Substitutions in an antibody Fv modelled against a Bradyrhizobium HicA family toxin

The starting design is an antibody Fv whose heavy chain (HC) and light chain (LC) sit against a type II toxin-antitoxin system HicA family toxin from Bradyrhizobium. The HC loops cover the target's N-terminal helix and C-terminal end, while the LC rests on an adjoining loop. The structures and binding outcomes described here are all computed, not measured. Residues are numbered sequentially along each chain rather than by an antibody convention.

Target: MSQIDKLKDSFGDCRGTYRYRDFERLITAMGFAQLRAGKTGGSRRKFMHGMTKSMIFLDEPHDGEMRPAMVRRLQEQLENLGLL

Starting design: VH: QVQLVQSGAEVKKPGASVKVSCKASGYTSTSYYMHWVRQAPGQGLEWMGTINIRRGKANYAQKFQGRVSMTRDTSTSTVYMELSSLRYEDTAVYYCARQGSPSDGGYGSFFLLPLAYWGQGTLVTVSS VL: QSVLTQPASVSGSPGQSITISCTGTSSDVGLLDYISWYQQHPGKAPKLMIYEVSKRPSGVSSRFSGSKSGNTASLTISGLQAEDEADYYCFSMFNVANAVFGGGTKLTVL

On the N-terminal helix, HC S29 and S31 hydrogen-bond to target D9, HC S31 also engages target K8, and HC Y32 hydrogen-bonds to target D5. HC R54 forms salt bridges with target D9 and D13. Toward the C-terminus, HC R55 pairs with target E79, HC Y33 hydrogen-bonds to the backbone of target E79 and L84, and HC N52 to that of L84. In CDR-H3, HC P102 lies against target I4 and HC L112 against target L83. LC Y34 covers target M51 and T52, and LC E52 also meets M51. Each round is compared with the reference, the best design so far, which is initially this one.

Round 1. HC R54D with HC L112F makes predicted binding much weaker. In the reference, the CDR-H2 arginine bridges target D9 and D13, and the leucine rests on target L83. The variant cannot be placed reliably. An aspartate facing two carboxylates would probably be repelled, although its effect cannot be separated from that of the phenylalanine.

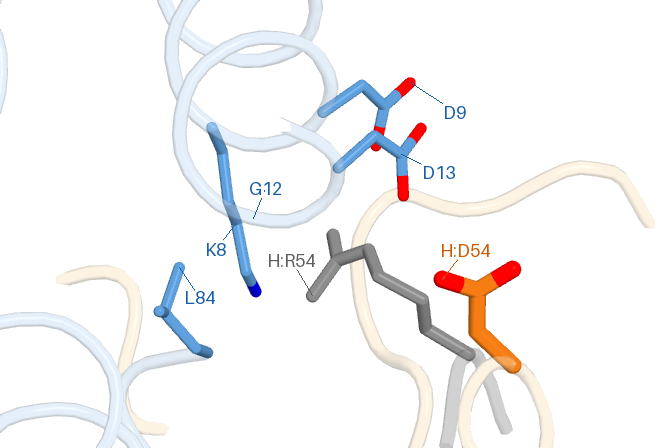
HC R54D beside target K8, D9, G12, D13 and L84, with the old side chain in gray, the new one in orange and target residues in blue. These views use one predicted model apiece and draw its polar contacts as dashes; some don't hold up in repeat predictions, and the text doesn't count them.

Round 2. With HC Y33K and HC S101V, computed binding goes down sharply. The CDR-H1 tyrosine lies over target G82 and hydrogen-bonds to nearby backbone, whereas the CDR-H3 serine has no persistent partner. No dependable binding mode emerges. A charged lysine may be costly to bury here, and the valine could disturb its own loop.

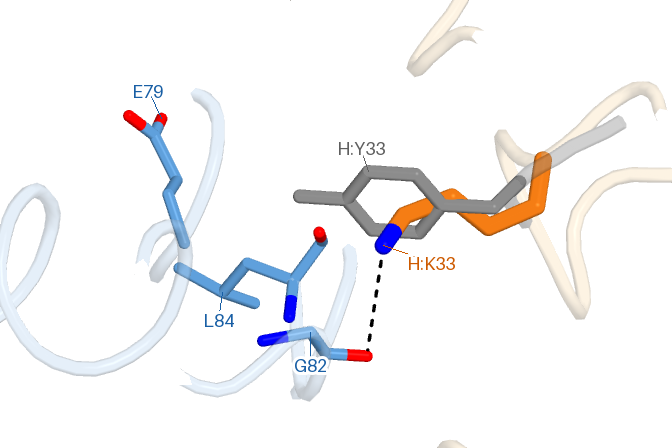
HC Y33K with target E79, G82 and L84.

Round 3. The combination of HC Y33R and HC L112R is strongly disfavored by the calculation. The original residues cover target G82 and L83, and the variant's placement is uncertain. Two bulky cations plausibly suit this largely nonpolar patch poorly, though neither can be blamed individually.

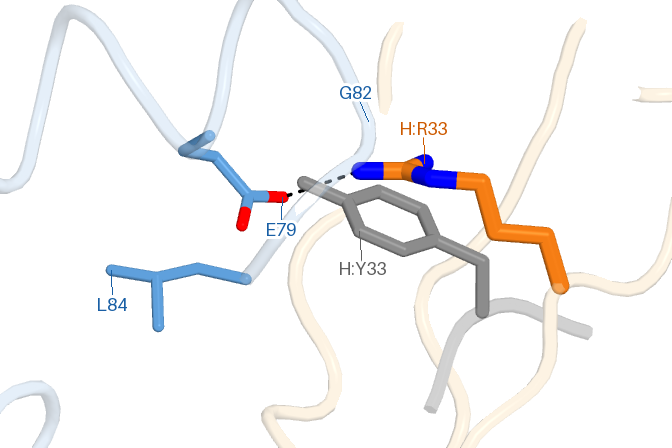
HC Y33R near target E79, G82 and L84.

Round 4. Predicted affinity is lower with HC S29P and HC R54L. Both original side chains interact with target D9, and neither replacement can supply a side-chain hydrogen bond or salt bridge. The acidic face of the helix is presumably left short of partners, but the modelled complex is too uncertain to show this.

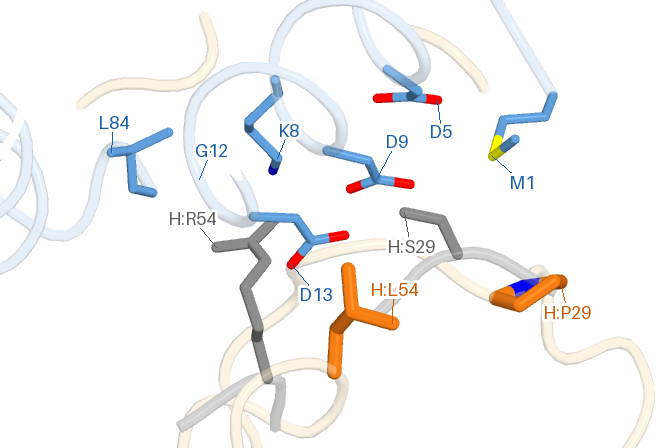
HC R54L and HC S29P with target residues including D5, K8, D9, G12 and D13.

Round 5. HC Y33E alone is expected to reduce affinity. The variant has no well-defined orientation, but a glutamate in the tyrosine's place would approach target E79 and the chain terminus at L84, where repulsion is likely. Taken with rounds 2 and 3, this suggests that charge of either sign is unwelcome at this position.

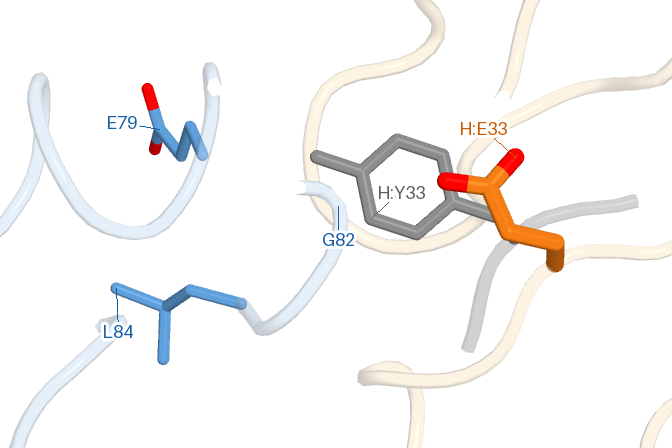
HC Y33E alongside target E79, G82 and L84.

Round 6. HC S101I gives weaker predicted binding. The serine has no lasting contact to lose, and the variant cannot be positioned with confidence, so contacts do not explain the result. A branched side chain might crowd CDR-H3 or alter its shape.

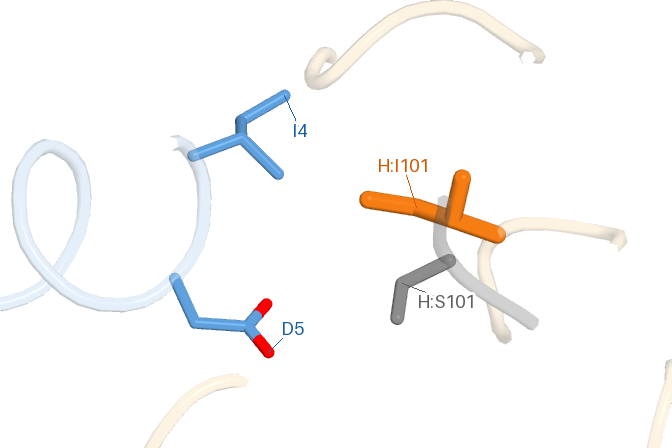
HC S101I, superimposed on the earlier design's pose, with target I4 and D5.

Round 7. With HC R54I alone, computed binding goes down. Isoleucine cannot reproduce the arginine's salt bridges to target D9 and D13 or its hydrogen bond to the backbone of target K8, and no trustworthy pose is found. This round isolates the position and supports the inference that a long, cationic side chain suits the site.

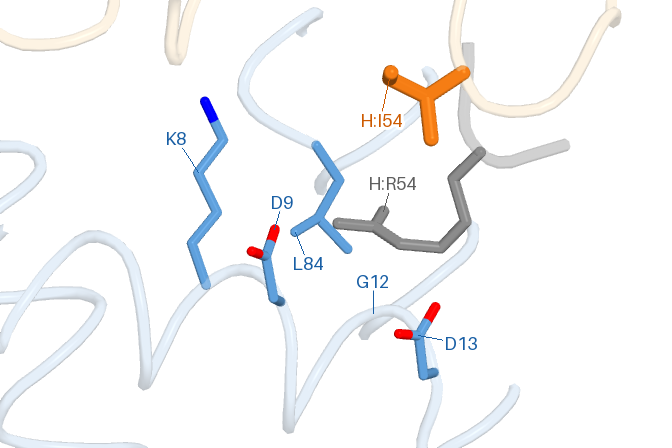
HC R54I facing target K8, D9, G12, D13 and L84.

Round 8. HC S29I leaves predicted affinity about the same. The serine's hydrogen bond to target D9 disappears, the Fv shifts, and HC S31 loses its hold on target K8 and D9. Meanwhile, HC R55 gains contact with target G12 and a salt bridge to D13, and HC K57 settles against target E79. These gains may offset the losses. The substitution is not retained.

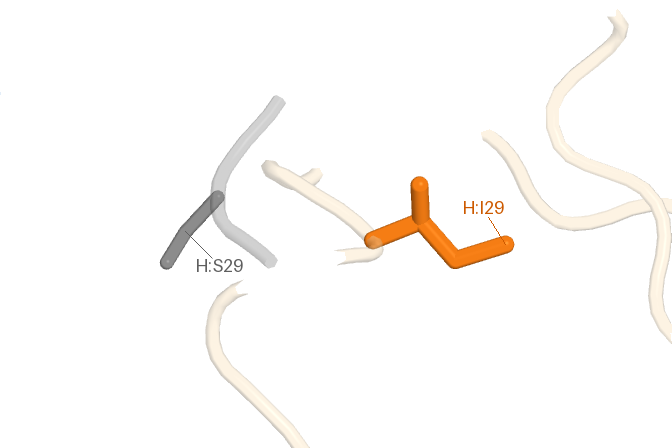
HC S29I, with the old binder superimposed on the new pose and no target residue close enough to draw.

Round 9. Computed binding is essentially unchanged by HC Y32G with HC L112W. Glycine gives up the hydrogen bond to target D5, and the tryptophan lies on target L81 and G82 instead of L83. Hydrogen bonds from HC S31 and R54 to target K8, and from HC Y33 to target L84, also lapse. The broad indole ring may compensate, but neither substitution is tested alone or kept.

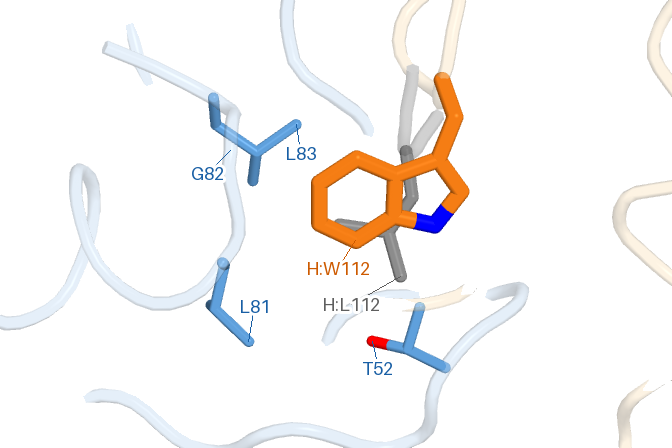
HC L112W with target T52, L81, G82 and L83.

Round 10. HC T30F together with HC S103I is disfavored by the calculation. The threonine only grazes target D9, and the serine has no stable contact in this reference, so lost interactions explain little. Larger hydrophobic groups may fit poorly in these loops, although the variant yields no reliable geometry to examine.

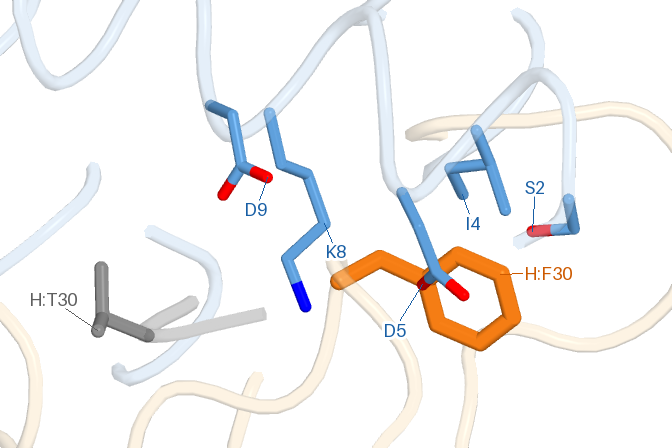
HC T30F, overlaid on the earlier design's pose, with target S2, I4, D5, K8 and D9.

Round 11. LC N95T has no appreciable effect on predicted binding. Either polar residue at this CDR-L3 position makes only glancing contact with target N80. Elsewhere, HC R54 gains close contact with target D13 and HC R55 a hydrogen bond to target Q75, without evident benefit. The reference stands.

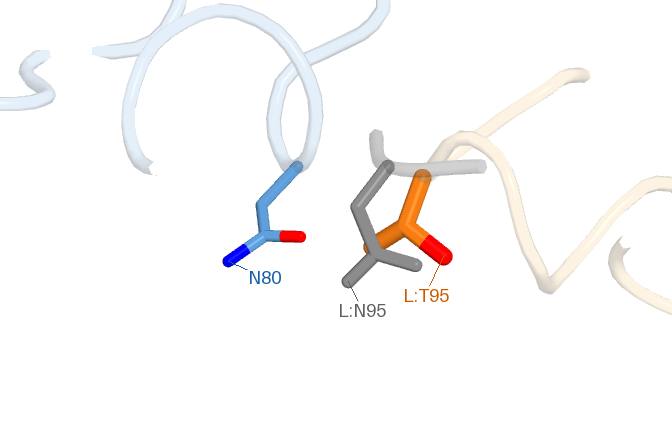
LC N95T next to target N80.

Round 12. For HC R54P with HC S109D, predicted affinity is lower. Proline removes the salt bridges to target D9 and D13 and may constrain CDR-H2. The aspartate puts a charge where the serine brushes nonpolar target A29 and M30. Either could contribute, and the new arrangement is unresolved. The starting design is still the reference.

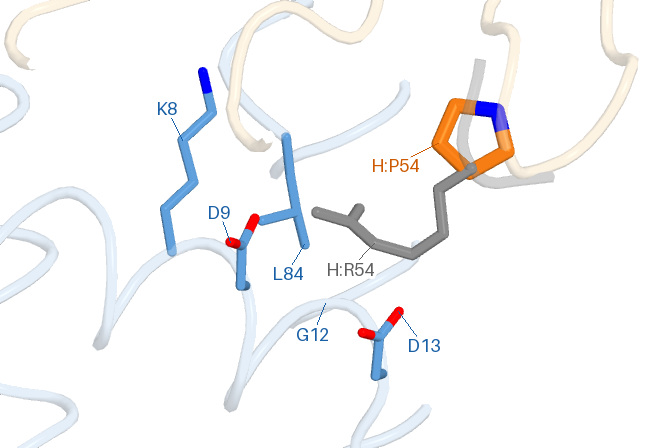
HC R54P with target K8, D9, G12, D13 and L84.

Round 13. LC D33R with LC Y34I makes predicted binding stronger. In CDR-L1, the aspartate only skims target M51, whereas the arginine hydrogen-bonds to the backbone of target T52 and lies along K53. The isoleucine stays against target T52 but lacks the tyrosine's backbone hydrogen bond. Elsewhere, HC F110 gains contact with target I4, K8 and M30, and HC R54 loses its bond to the target K8 backbone. The arginine appears to take over the tyrosine's polar role while nonpolar contact grows, but credit belongs to the pair. Both substitutions enter the new reference.

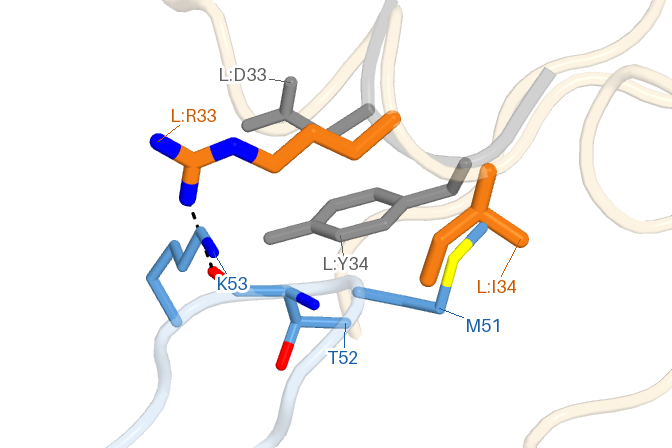
LC Y34I and LC D33R with target M51, T52 and K53.

Round 14. HC S101P with LC R33W is expected to reduce affinity. The tryptophan keeps none of the arginine's contacts with target T52 and K53, and the proline loses the serine's marginal contact with target D5. The Fv shifts, and a hydrogen bond from HC S103 to target D5 breaks. Loss of the LC anchor and stiffening of CDR-H3 are both plausible causes. Neither substitution is kept.

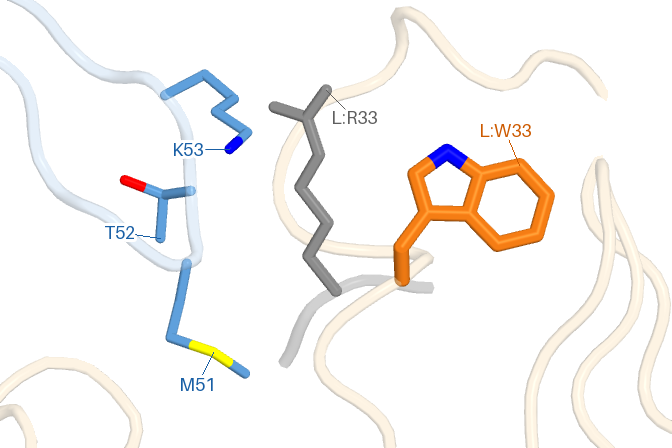
LC R33W near target M51, T52 and K53.

Round 15. HC P102A is roughly neutral in the calculation. The proline has no persistent contact in the current reference, and the alanine only just reaches target S2 and D5. HC F111 loses contact with target H49 and T52 at little apparent cost. The reference keeps its proline.

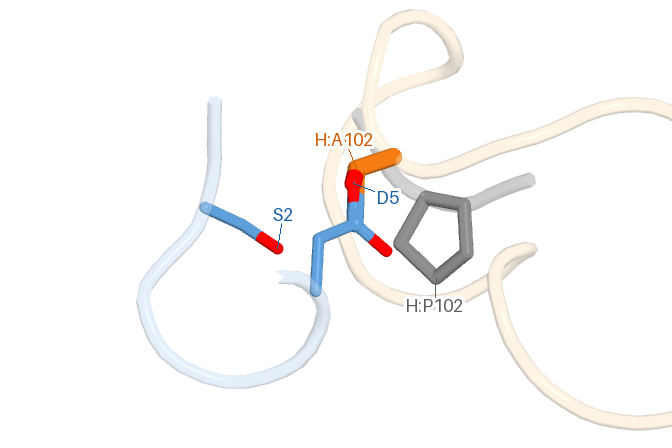
HC P102A with target S2 and D5, the old binder overlaid on the new pose.

Round 16. With LC N95D, predicted affinity stays about level. Like the asparagine, the aspartate is only at the fringe of target N80 and L81, while HC Y33 gains contact with target L84. As in round 11, the position seems too peripheral for a modest polar exchange to matter, and the substitution is dropped.

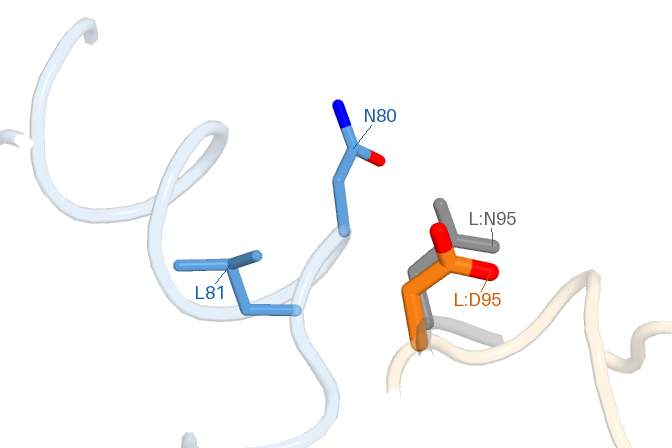
LC N95D beside target N80 and L81.

Round 17. With HC D104S and LC G30R, computed binding goes up. Neither position contacts the target consistently before or after. HC F110 loses contact with target K8, and HC F111 with target H49 and T52, so the contacts do not account for the gain. Altered loop conformation or longer-range electrostatics might contribute. Both substitutions are carried forward.

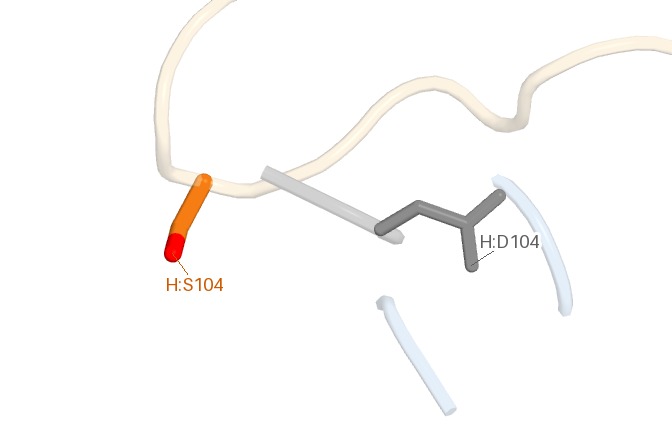
HC D104S, with the old binder overlaid on the new pose and no target residue near enough to show.

Round 18. HC Y33N alone is expected to enhance affinity. The tyrosine's hydrogen bonds to the backbone of target E79 and L84 are lost, and the asparagine makes only faint contact with target G82 and L84, so direct contacts do not explain the improvement. A small, neutral side chain may let neighboring loops seat better without introducing the charge of lysine, arginine or glutamate. The substitution is retained.

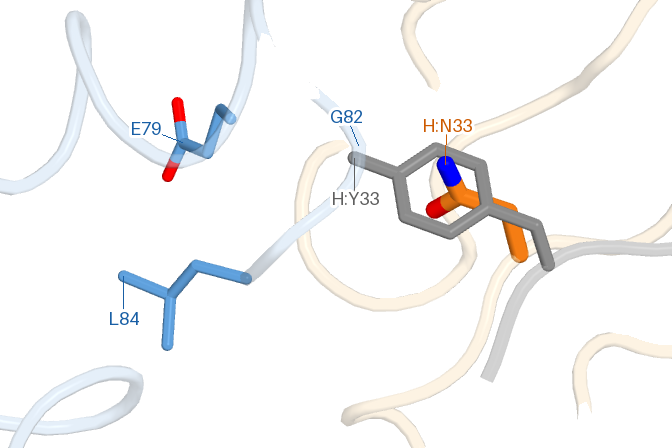
HC Y33N with target E79, G82 and L84.

The best design overall is that of round 18, which carries HC Y33N and D104S with LC G30R, D33R and Y34I. Its predicted binding is much stronger than that of the starting design, and its interface is modelled with confidence.

Final design: VH: QVQLVQSGAEVKKPGASVKVSCKASGYTSTSYNMHWVRQAPGQGLEWMGTINIRRGKANYAQKFQGRVSMTRDTSTSTVYMELSSLRYEDTAVYYCARQGSPSSGGYGSFFLLPLAYWGQGTLVTVSS VL: QSVLTQPASVSGSPGQSITISCTGTSSDVRLLRIISWYQQHPGKAPKLMIYEVSKRPSGVSSRFSGSKSGNTASLTISGLQAEDEADYYCFSMFNVANAVFGGGTKLTVL

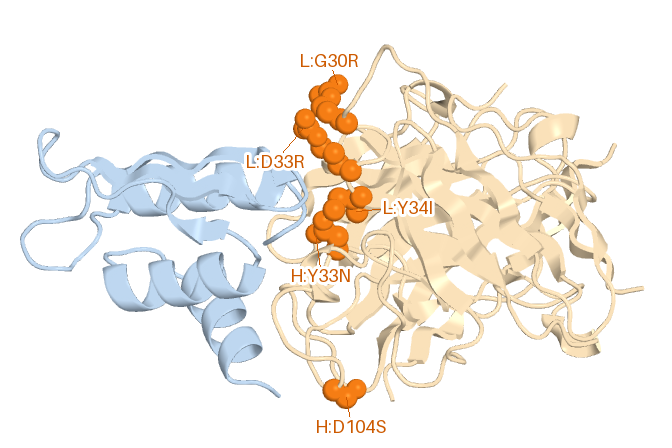
The whole final complex, with the target in pale blue, the binder in pale orange and side chains that differ from the start as orange spheres.

Against this target, the predictions favor cations and hydrogen-bond donors facing the acidic helix surfaces. The clearest case is HC R54, which finally pairs with target D13 and hydrogen-bonds to the G12 backbone. Every variant lacking it has weaker predicted binding. HC R55, never varied, engages target Q75 and E79 despite the nearby like charge of target R72. HC Y27, S29, S31 and Y32 line target M1, D5, K8 and D9, although HC S29 and Y32 appear replaceable when other contacts compensate.

At the target's C-terminal end, the predictions favor uncharged side chains: a compact asparagine at HC 33, amides at HC N52 and Q99 that bond to the backbone of target L84 and G82, and a hydrophobic residue at HC 112 near target L83. LC V96 adds a backbone hydrogen bond with target N80. On the target's M51 to K53 segment, they favor a long donor beside a nonpolar residue, as in LC R33 and I34. HC S104 and LC R30 are favored as a pair without steady contact. The calculations argue against charge at HC 33 and against replacing HC R54, or HC S101 with isoleucine. Less certainly, because the evidence comes from paired substitutions, they also disfavor arginine at HC 112, valine or proline at HC 101, and bulky hydrophobic residues at HC 30, HC 103 and LC 33.